A minibinder against a thioesterase domain-containing protein

The most distinctive residue of the site was a proline, the last of four in a row near the N-terminus of the target, a thioesterase domain-containing protein from Rhodobacterales. Such a run is stiff, has no backbone NH to donate, and presents a series of nonpolar rings. The binder had 64 residues. All structures here were computed, and every verdict on binding was a model's assessment of the interface rather than a measurement.

Target sequence: MTAPPPPIVPHVQDSFVRQSMMRTIEATLLAAADGICVIRAPIGPGMRQQHGAGHAGLAFTLGDTAAGYAALSLLPPEREVMTAEIKINLLAPAIGDWLEARGEVIRAGRRLIVIRADVWALNGDQRKGIALMQGTMIPVDPA

Starting binder: MSASDRRAYVRLRRLARQLKDQGMSNRDILRAWAEYFAPSFPDNPARAREILEDVLRELDEEDA

Modelled complex:
Amino acid sequence: MTAPPPPIVPHVQDSFVRQSMMRTIEATLLAAADGICVIRAPIGPGMRQQHGAGHAGLAFTLGDTAAGYAALSLLPPEREVMTAEIKINLLAPAIGDWLEARGEVIRAGRRLIVIRADVWALNGDQRKGIALMQGTMIPVDPA
Amino acid sequence: MSASDRRAYVRLRRLARQLKDQGMSNRDILRAWAEYFAPSFPDNPARAREILEDVLRELDEEDA
């Protein structure tokens, strides 16, 4: 019942709980520190495309969020990030019960943070890569 | 220590400090590292783990 605290820096956790999209897709934040973020969500009944696989939009949402929080994890708590651009390549159908995304900072500059994300479909013991993402996050100073 | 080891040390010390400050035990930090963060140290994961173990001992001594 009592699990260890997750490896999540506090300002990313705070952002995650304020993002209503994460509640809508029933996402769980598993890690966010050191330029890494891992998020998982069920492929729920409302998250499927017309043939029953997980919708590409769910994969995009998880990957974009994981990439953004990976970048945010390297910034001090008073800063924020915005996605400038992000590309997704859909590599395989999302067959399974869960999607998991891992965001990673590739290069952190003062004005631009280059990130990647990978998305897997989890089907029992099987874990299959279904998407690859790359993009740019913009650090934003507080108002 | 090598330049690669020094870069890993700086990074791992920052990470370990953050996680200890959140109340994670050394055991839990090592487990979380192996599960989520180790893929970011692809060149020599075993060496990076050794450095993290040293860092955790150093932080324990500083906190004592």

That proline, target P7, met binder L19 from the first helix, M24 from the following loop, and A32, Y36 and F37 from the second helix. The two aromatic residues also reached the target's strands, while polar contacts involved target I8, D34, R102 and E104. Each mutant was made from the best binder so far, called the incumbent, and its substitutions were carried forward only if it outranked that design.

The first mutant combined L to F at position 19 with M to S at position 24. Both old side chains lay against target P7, and the methionine also reached P5. In their altered form, predicted binding appeared diminished. The phenylalanine touched target P6 and P7, but the serine found no lasting partner. Lost nonpolar cover over the prolines may have outweighed the added ring, although the two effects were not separated.

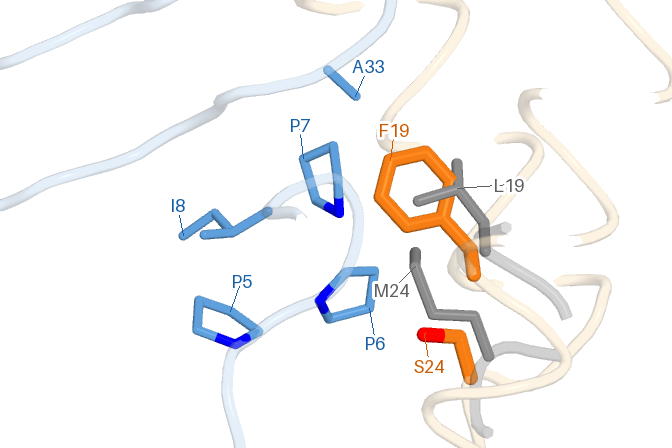
L to F at position 19 and M to S at position 24 near target P5, P6 and P7, with old side chains gray, new ones orange and target residues blue. Only one of the repeated predictions is pictured each time, with dashes for its possible hydrogen bonds; only those that persist from model to model count as bonds in the text.

P to L at position 39 replaced a loop proline that followed the second helix and rested on target R102. Against the incumbent, this mutant likely lost on predicted binding. Leucine still met the arginine, so the contacts offered little explanation. Proline restricts backbone rotation, and that restraint may have helped shape the loop.

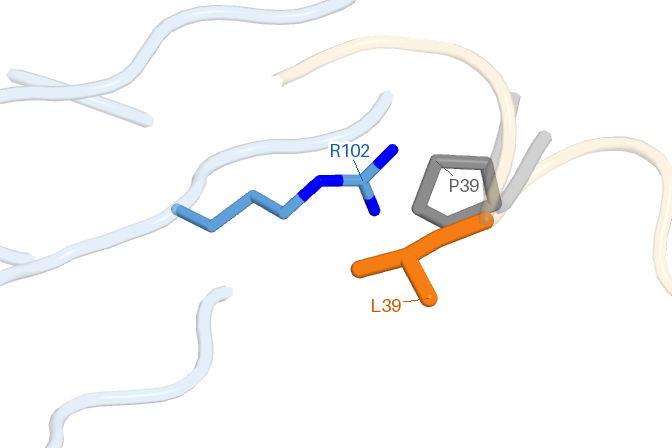
P to L at position 39 beside target R102.

Y to R at position 36 came with P to E at position 39. The tyrosine had spanned target P7, L30, A31 and V38, and its backbone had hydrogen-bonded to target R102, the proline's partner. As a result of the pair, much predicted affinity was lost. Neither new residue could be placed reliably. A charged group probably suited the nonpolar patch poorly, and removing the proline may have added to the cost.

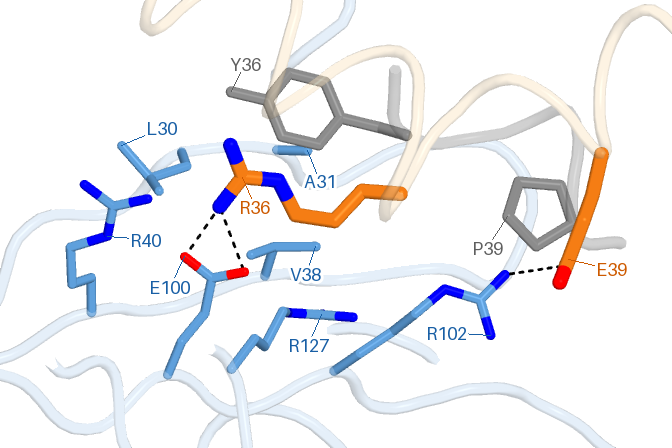
Y to R at position 36 and P to E at position 39 with target L30, A31, V38 and R102.

Another mutant joined G to V at position 23, a loop site that grazed target P5, to Y to M at position 36, over the same nonpolar patch. Together they appeared to impair modelled binding severely, and the pose became uncertain. Methionine is nonpolar but lacks a broad, rigid face, while valine disfavors some turns open to glycine. Either could have been responsible.

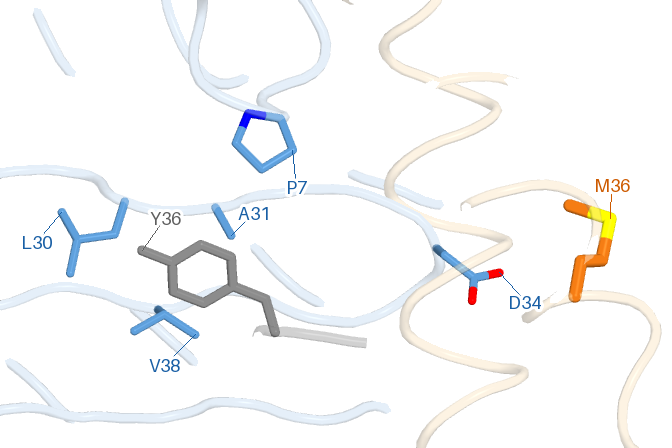
Y to M at position 36, overlaid on the earlier pose, with target P7, L30, A31 and V38.

L to K at position 19 exchanged a side chain that leaned on target P7. In the presence of lysine, predicted binding appeared greatly diminished, and no dependable arrangement emerged. A charge beside the proline ring would presumably have had to shed water without finding a compensating partner.

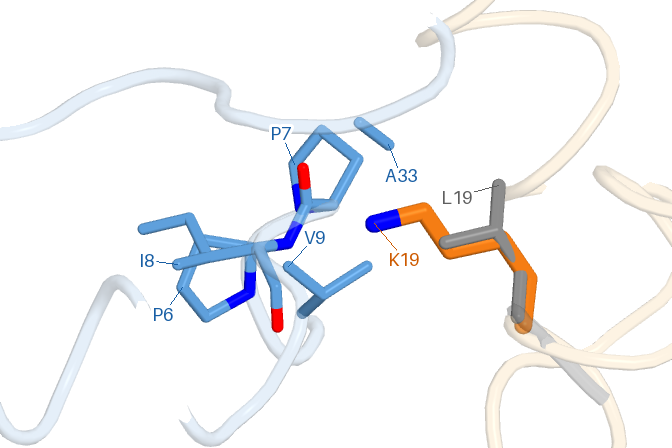
L to K at position 19, overlaid on the earlier pose, near target P6, P7 and I8.

P to Y at position 39 put an aromatic ring where proline had touched target R102. Against the incumbent, it was predicted to lose by a wide margin. Tyrosine kept the contact, and aromatic rings often pair well with arginine, so the cost more plausibly came from altered loop geometry.

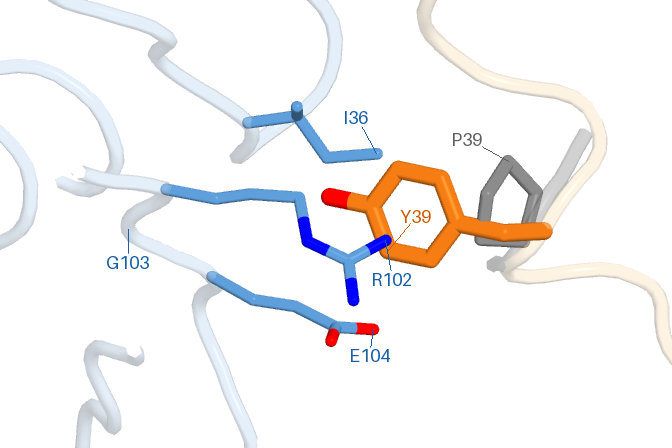
P to Y at position 39 with target I36, R102 and E104.

In the second helix, D to N at position 28 accompanied F to L at position 37. The aspartate had touched target P4, and the phenylalanine target P7, A33 and I36. With these substitutions, a large amount of computed affinity was lost. Asparagine moved to target P5, and leucine kept P7 and I36 but missed A33. Binder R31 gained contacts with target T2 and P4, whereas binder M24 left target P7 and binder Y36 left target V38. The smaller leucine may have let the interface shift, though its share was not isolated.

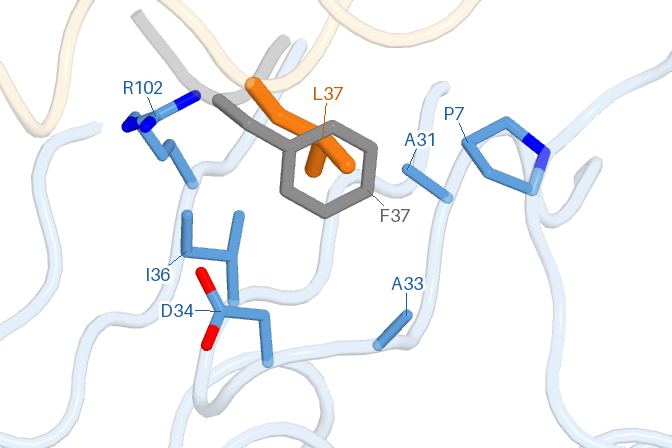
F to L at position 37 among target P7, A33 and I36.

L to Q at position 15 changed a first-helix residue lying against target D34. The substitution appeared to impair predicted binding. Yet glutamine kept that contact and added a hydrogen bond, binder Q18 bonded to the backbones of target D34 and S73, and binder Q22 settled against target I8. These gains did not explain the result. Hydrogen bonds at an interface replace bonds to water and need not bring a net benefit.

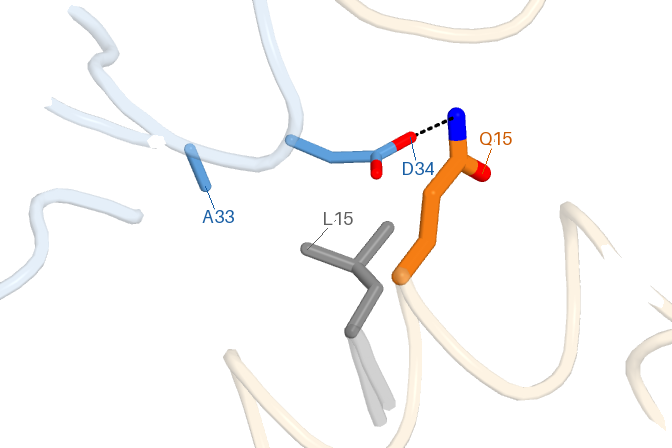
L to Q at position 15 beside target A33 and D34.

Y to D at position 36 and P to I at position 39 replaced the ring on the nonpolar patch and the proline on target R102. In their presence, modelled binding appeared sharply diminished, with no trustworthy pose. Short, charged aspartate seemed a poor cover for target L30 and V38, although the loop had again lost its proline too.

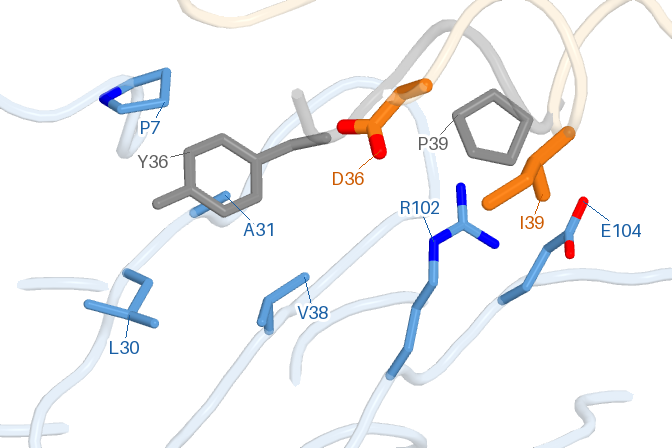
Y to D at position 36 and P to I at position 39, overlaid on the earlier pose, with target P7, L30, V38 and R102.

R to Y at position 31 altered a second-helix residue that only brushed target P4. Against the incumbent, it likely tied on predicted binding, and it was not kept. Tyrosine was just as marginal a contact, which may explain the tolerance. Elsewhere, binder R11 and Q18 bonded to the backbone of target D34 and binder R14 met target L74, while binder M24 lost target P5.

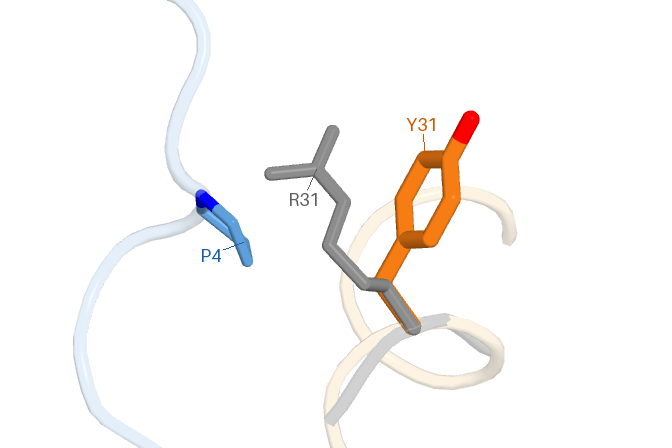
R to Y at position 31 near target P4.

F to V at position 37 shortened the side chain that bridged target P7, A33 and I36. As a result, predicted affinity fell steeply, and the binder's placement was unresolved. Valine probably could not fill the ring's space, and its branching near the backbone is also less favorable in a helix.

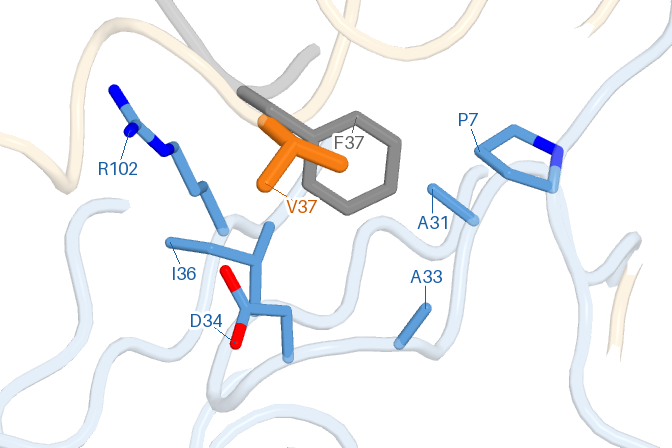
F to V at position 37 with target P7, A33 and I36.

L to S at position 15 was paired with P to G at position 39, trimming residues that had touched target D34 and R102, respectively. The pair appeared to impair computed binding heavily. The complex was too uncertain to assign contacts, but less packing surface and a looser loop were both plausible causes.

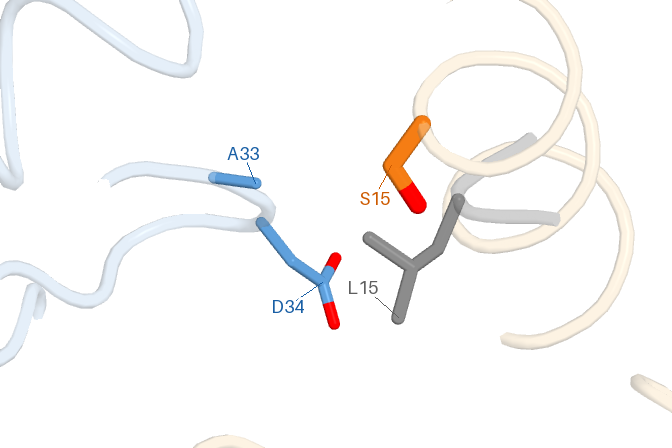
L to S at position 15 beside target A33 and D34.

G to V at position 23, on the fringe of target P5, was next combined with F to I at position 37, over target P7, A33 and I36. In the presence of both, expected binding appeared much diminished, and no reliable pose was found. The glycine substitution confounded the reading, but the result agreed with the leucine and valine mutants in suggesting that position 37 needed more than nonpolar character.

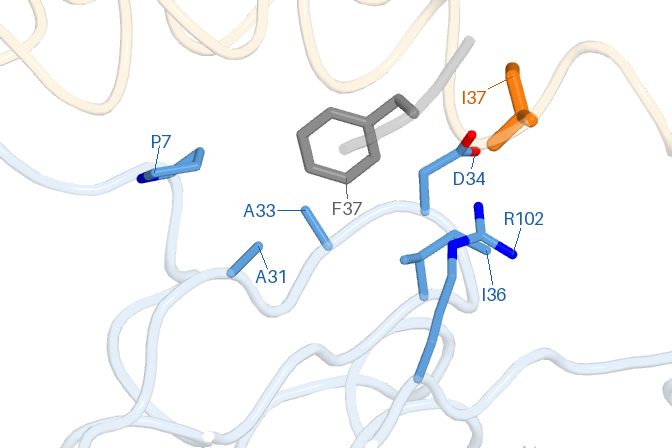
F to I at position 37, overlaid on the earlier pose, among target P7, A33 and I36.

S to Y at position 40 replaced a loop serine that hydrogen-bonded to target R102 and E104. Against the incumbent, it likely lost heavily on predicted binding, and the model could not settle on a placement. Tyrosine carries its hydroxyl much farther from the backbone, so it may have broken those bonds while crowding the strand.

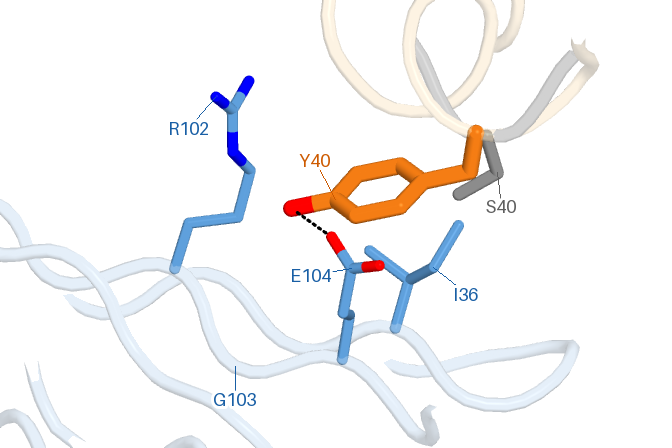
S to Y at position 40 near target I36, R102 and E104.

R to L at position 11 and Q to N at position 22 both lay in the first helix. The arginine had formed a salt bridge with target D34, and the glutamine a hydrogen bond to the backbone of target I8. As a result of the pair, modelled affinity was greatly reduced, leaving the pose in doubt. Leucine cannot form a salt bridge and asparagine has a shorter reach, so either contact might have been the costly loss.

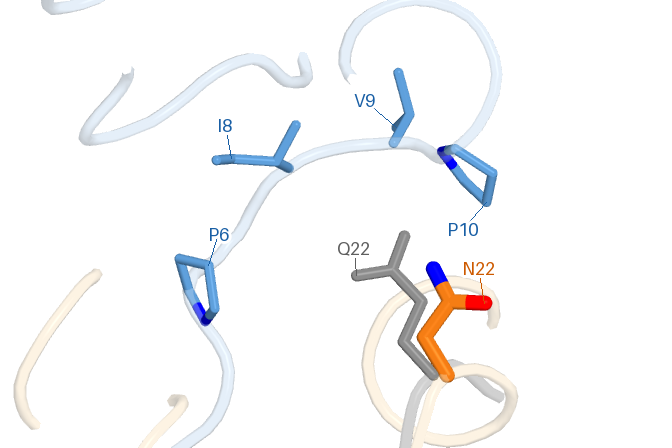
Q to N at position 22, overlaid on the earlier pose, with target I8, V9 and P10.

A to V at position 32 came with F to Y at position 41. The alanine had touched target P7, while the loop phenylalanine had only skimmed target D34. The pair appeared to improve predicted binding greatly, and this mutant became the incumbent. Valine reached both target P4 and P7, while tyrosine still scarcely met D34. Binder R31 gained a hydrogen bond to the backbone of target T2 and contact with P4, and binder R11 bonded to the backbone of target D34. Fuller packing against the prolines was a reasonable explanation, but neither substitution was tested alone.

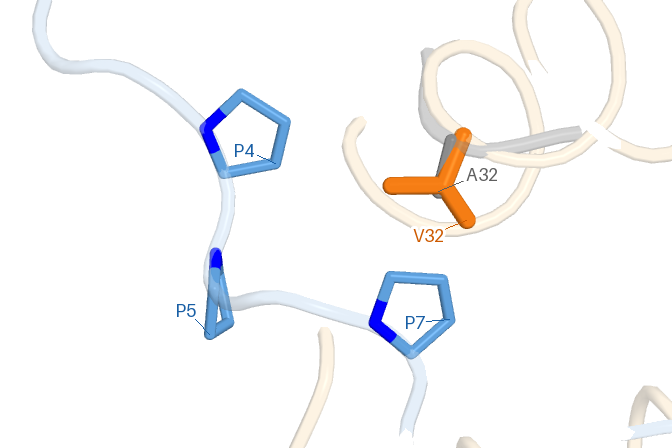
A to V at position 32 beside target P4, P5 and P7.

P to L at position 39 was then tried on the binder carrying V32 and Y41, where the proline still rested on target R102. In the presence of leucine, computed binding appeared strongly diminished, and this time the pose was unreliable. The revised interface apparently still depended on the proline.

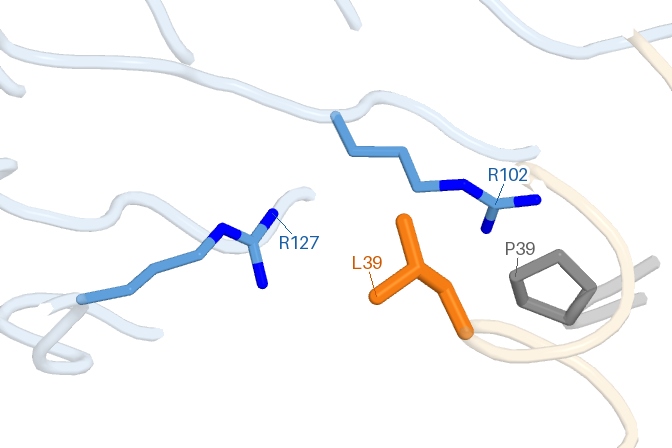
P to L at position 39, overlaid on the earlier pose, with target R102 and R127.

P to V at position 39 exchanged that same partner of target R102 for a residue of similar size. Against the incumbent, it was predicted to lose badly, and its contacts could not be established. Since similar bulk did not suffice, proline's backbone constraint remained the likelier requirement.

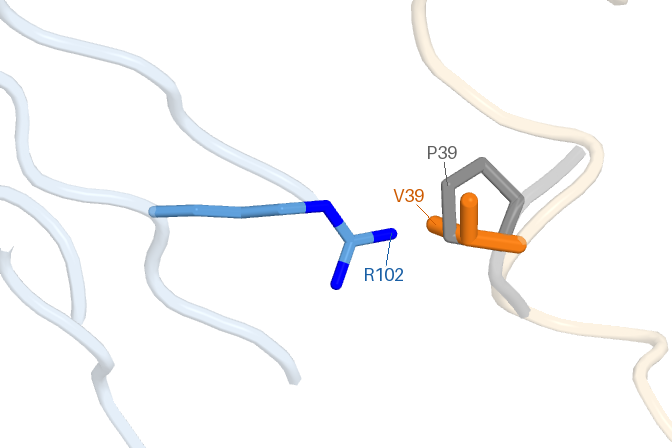
P to V at position 39 beside target R102.

M to F at position 24 changed the loop residue lying across target P5 and P7. As a result, predicted affinity was gained, and the mutant became the incumbent. Phenylalanine covered target P5, P6 and P7. Binder R14 packed against target L74 and bonded to its backbone, and binder Q22 met target P10, while binder R11 lost packing with target D34 but kept the salt bridge. Aromatic faces interact favorably with proline C–H groups, which probably helped here and fitted the earlier loss of contact with serine.

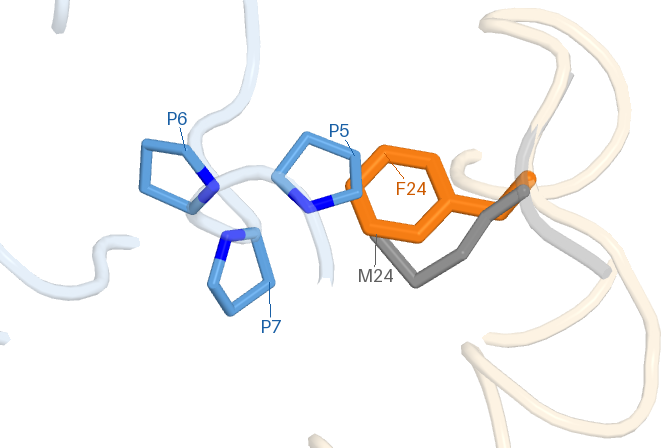
M to F at position 24 with target P5, P6 and P7.

The best design overall therefore carried M to F at position 24, A to V at position 32 and F to Y at position 41. It was predicted to bind far better than the start, with a confidently modelled interface. In that complex, binder Y41 hydrogen-bonded to target D34, binder R27 touched target M1, and binder S40 lay against target I36 in place of its original hydrogen bonds.

Final binder: MSASDRRAYVRLRRLARQLKDQGFSNRDILRVWAEYFAPSYPDNPARAREILEDVLRELDEEDA

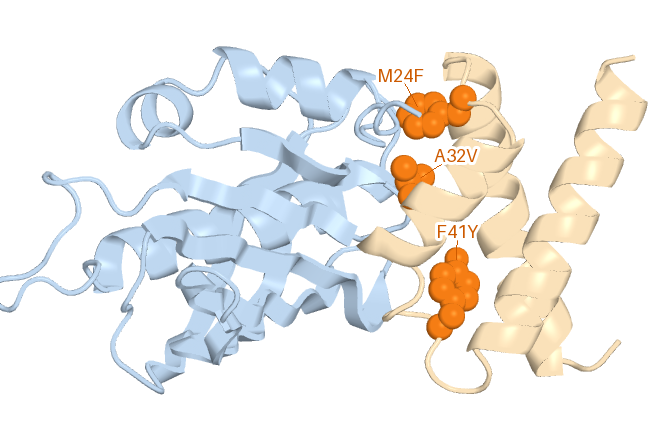
The whole final complex, with the target pale blue, the binder pale orange and side chains that differ from the start shown as orange spheres.

The predictions favored a binder that wrapped the target's proline run in nonpolar side chains, with leucine at position 19, phenylalanine at 24 and valine at 32, the last supported only together with tyrosine at 41. They favored aromatic rings at binder positions 36 and 37 to link target P7 to the strands, followed by proline at 39 and a small serine at 40. At the rim, they supported keeping binder R11 and L15 against target D34 and binder Q22 near target P10, although R11 and Q22 were only changed together. Binder position 31 tolerated tyrosine in the starting design. The changes to avoid, on this computed evidence, were charges at 19 or 36, smaller aliphatic residues at 37, a bulky ring at 40, replacement of the proline at 39, and exchanging the leucine at 15 for a polar residue merely to add a hydrogen bond.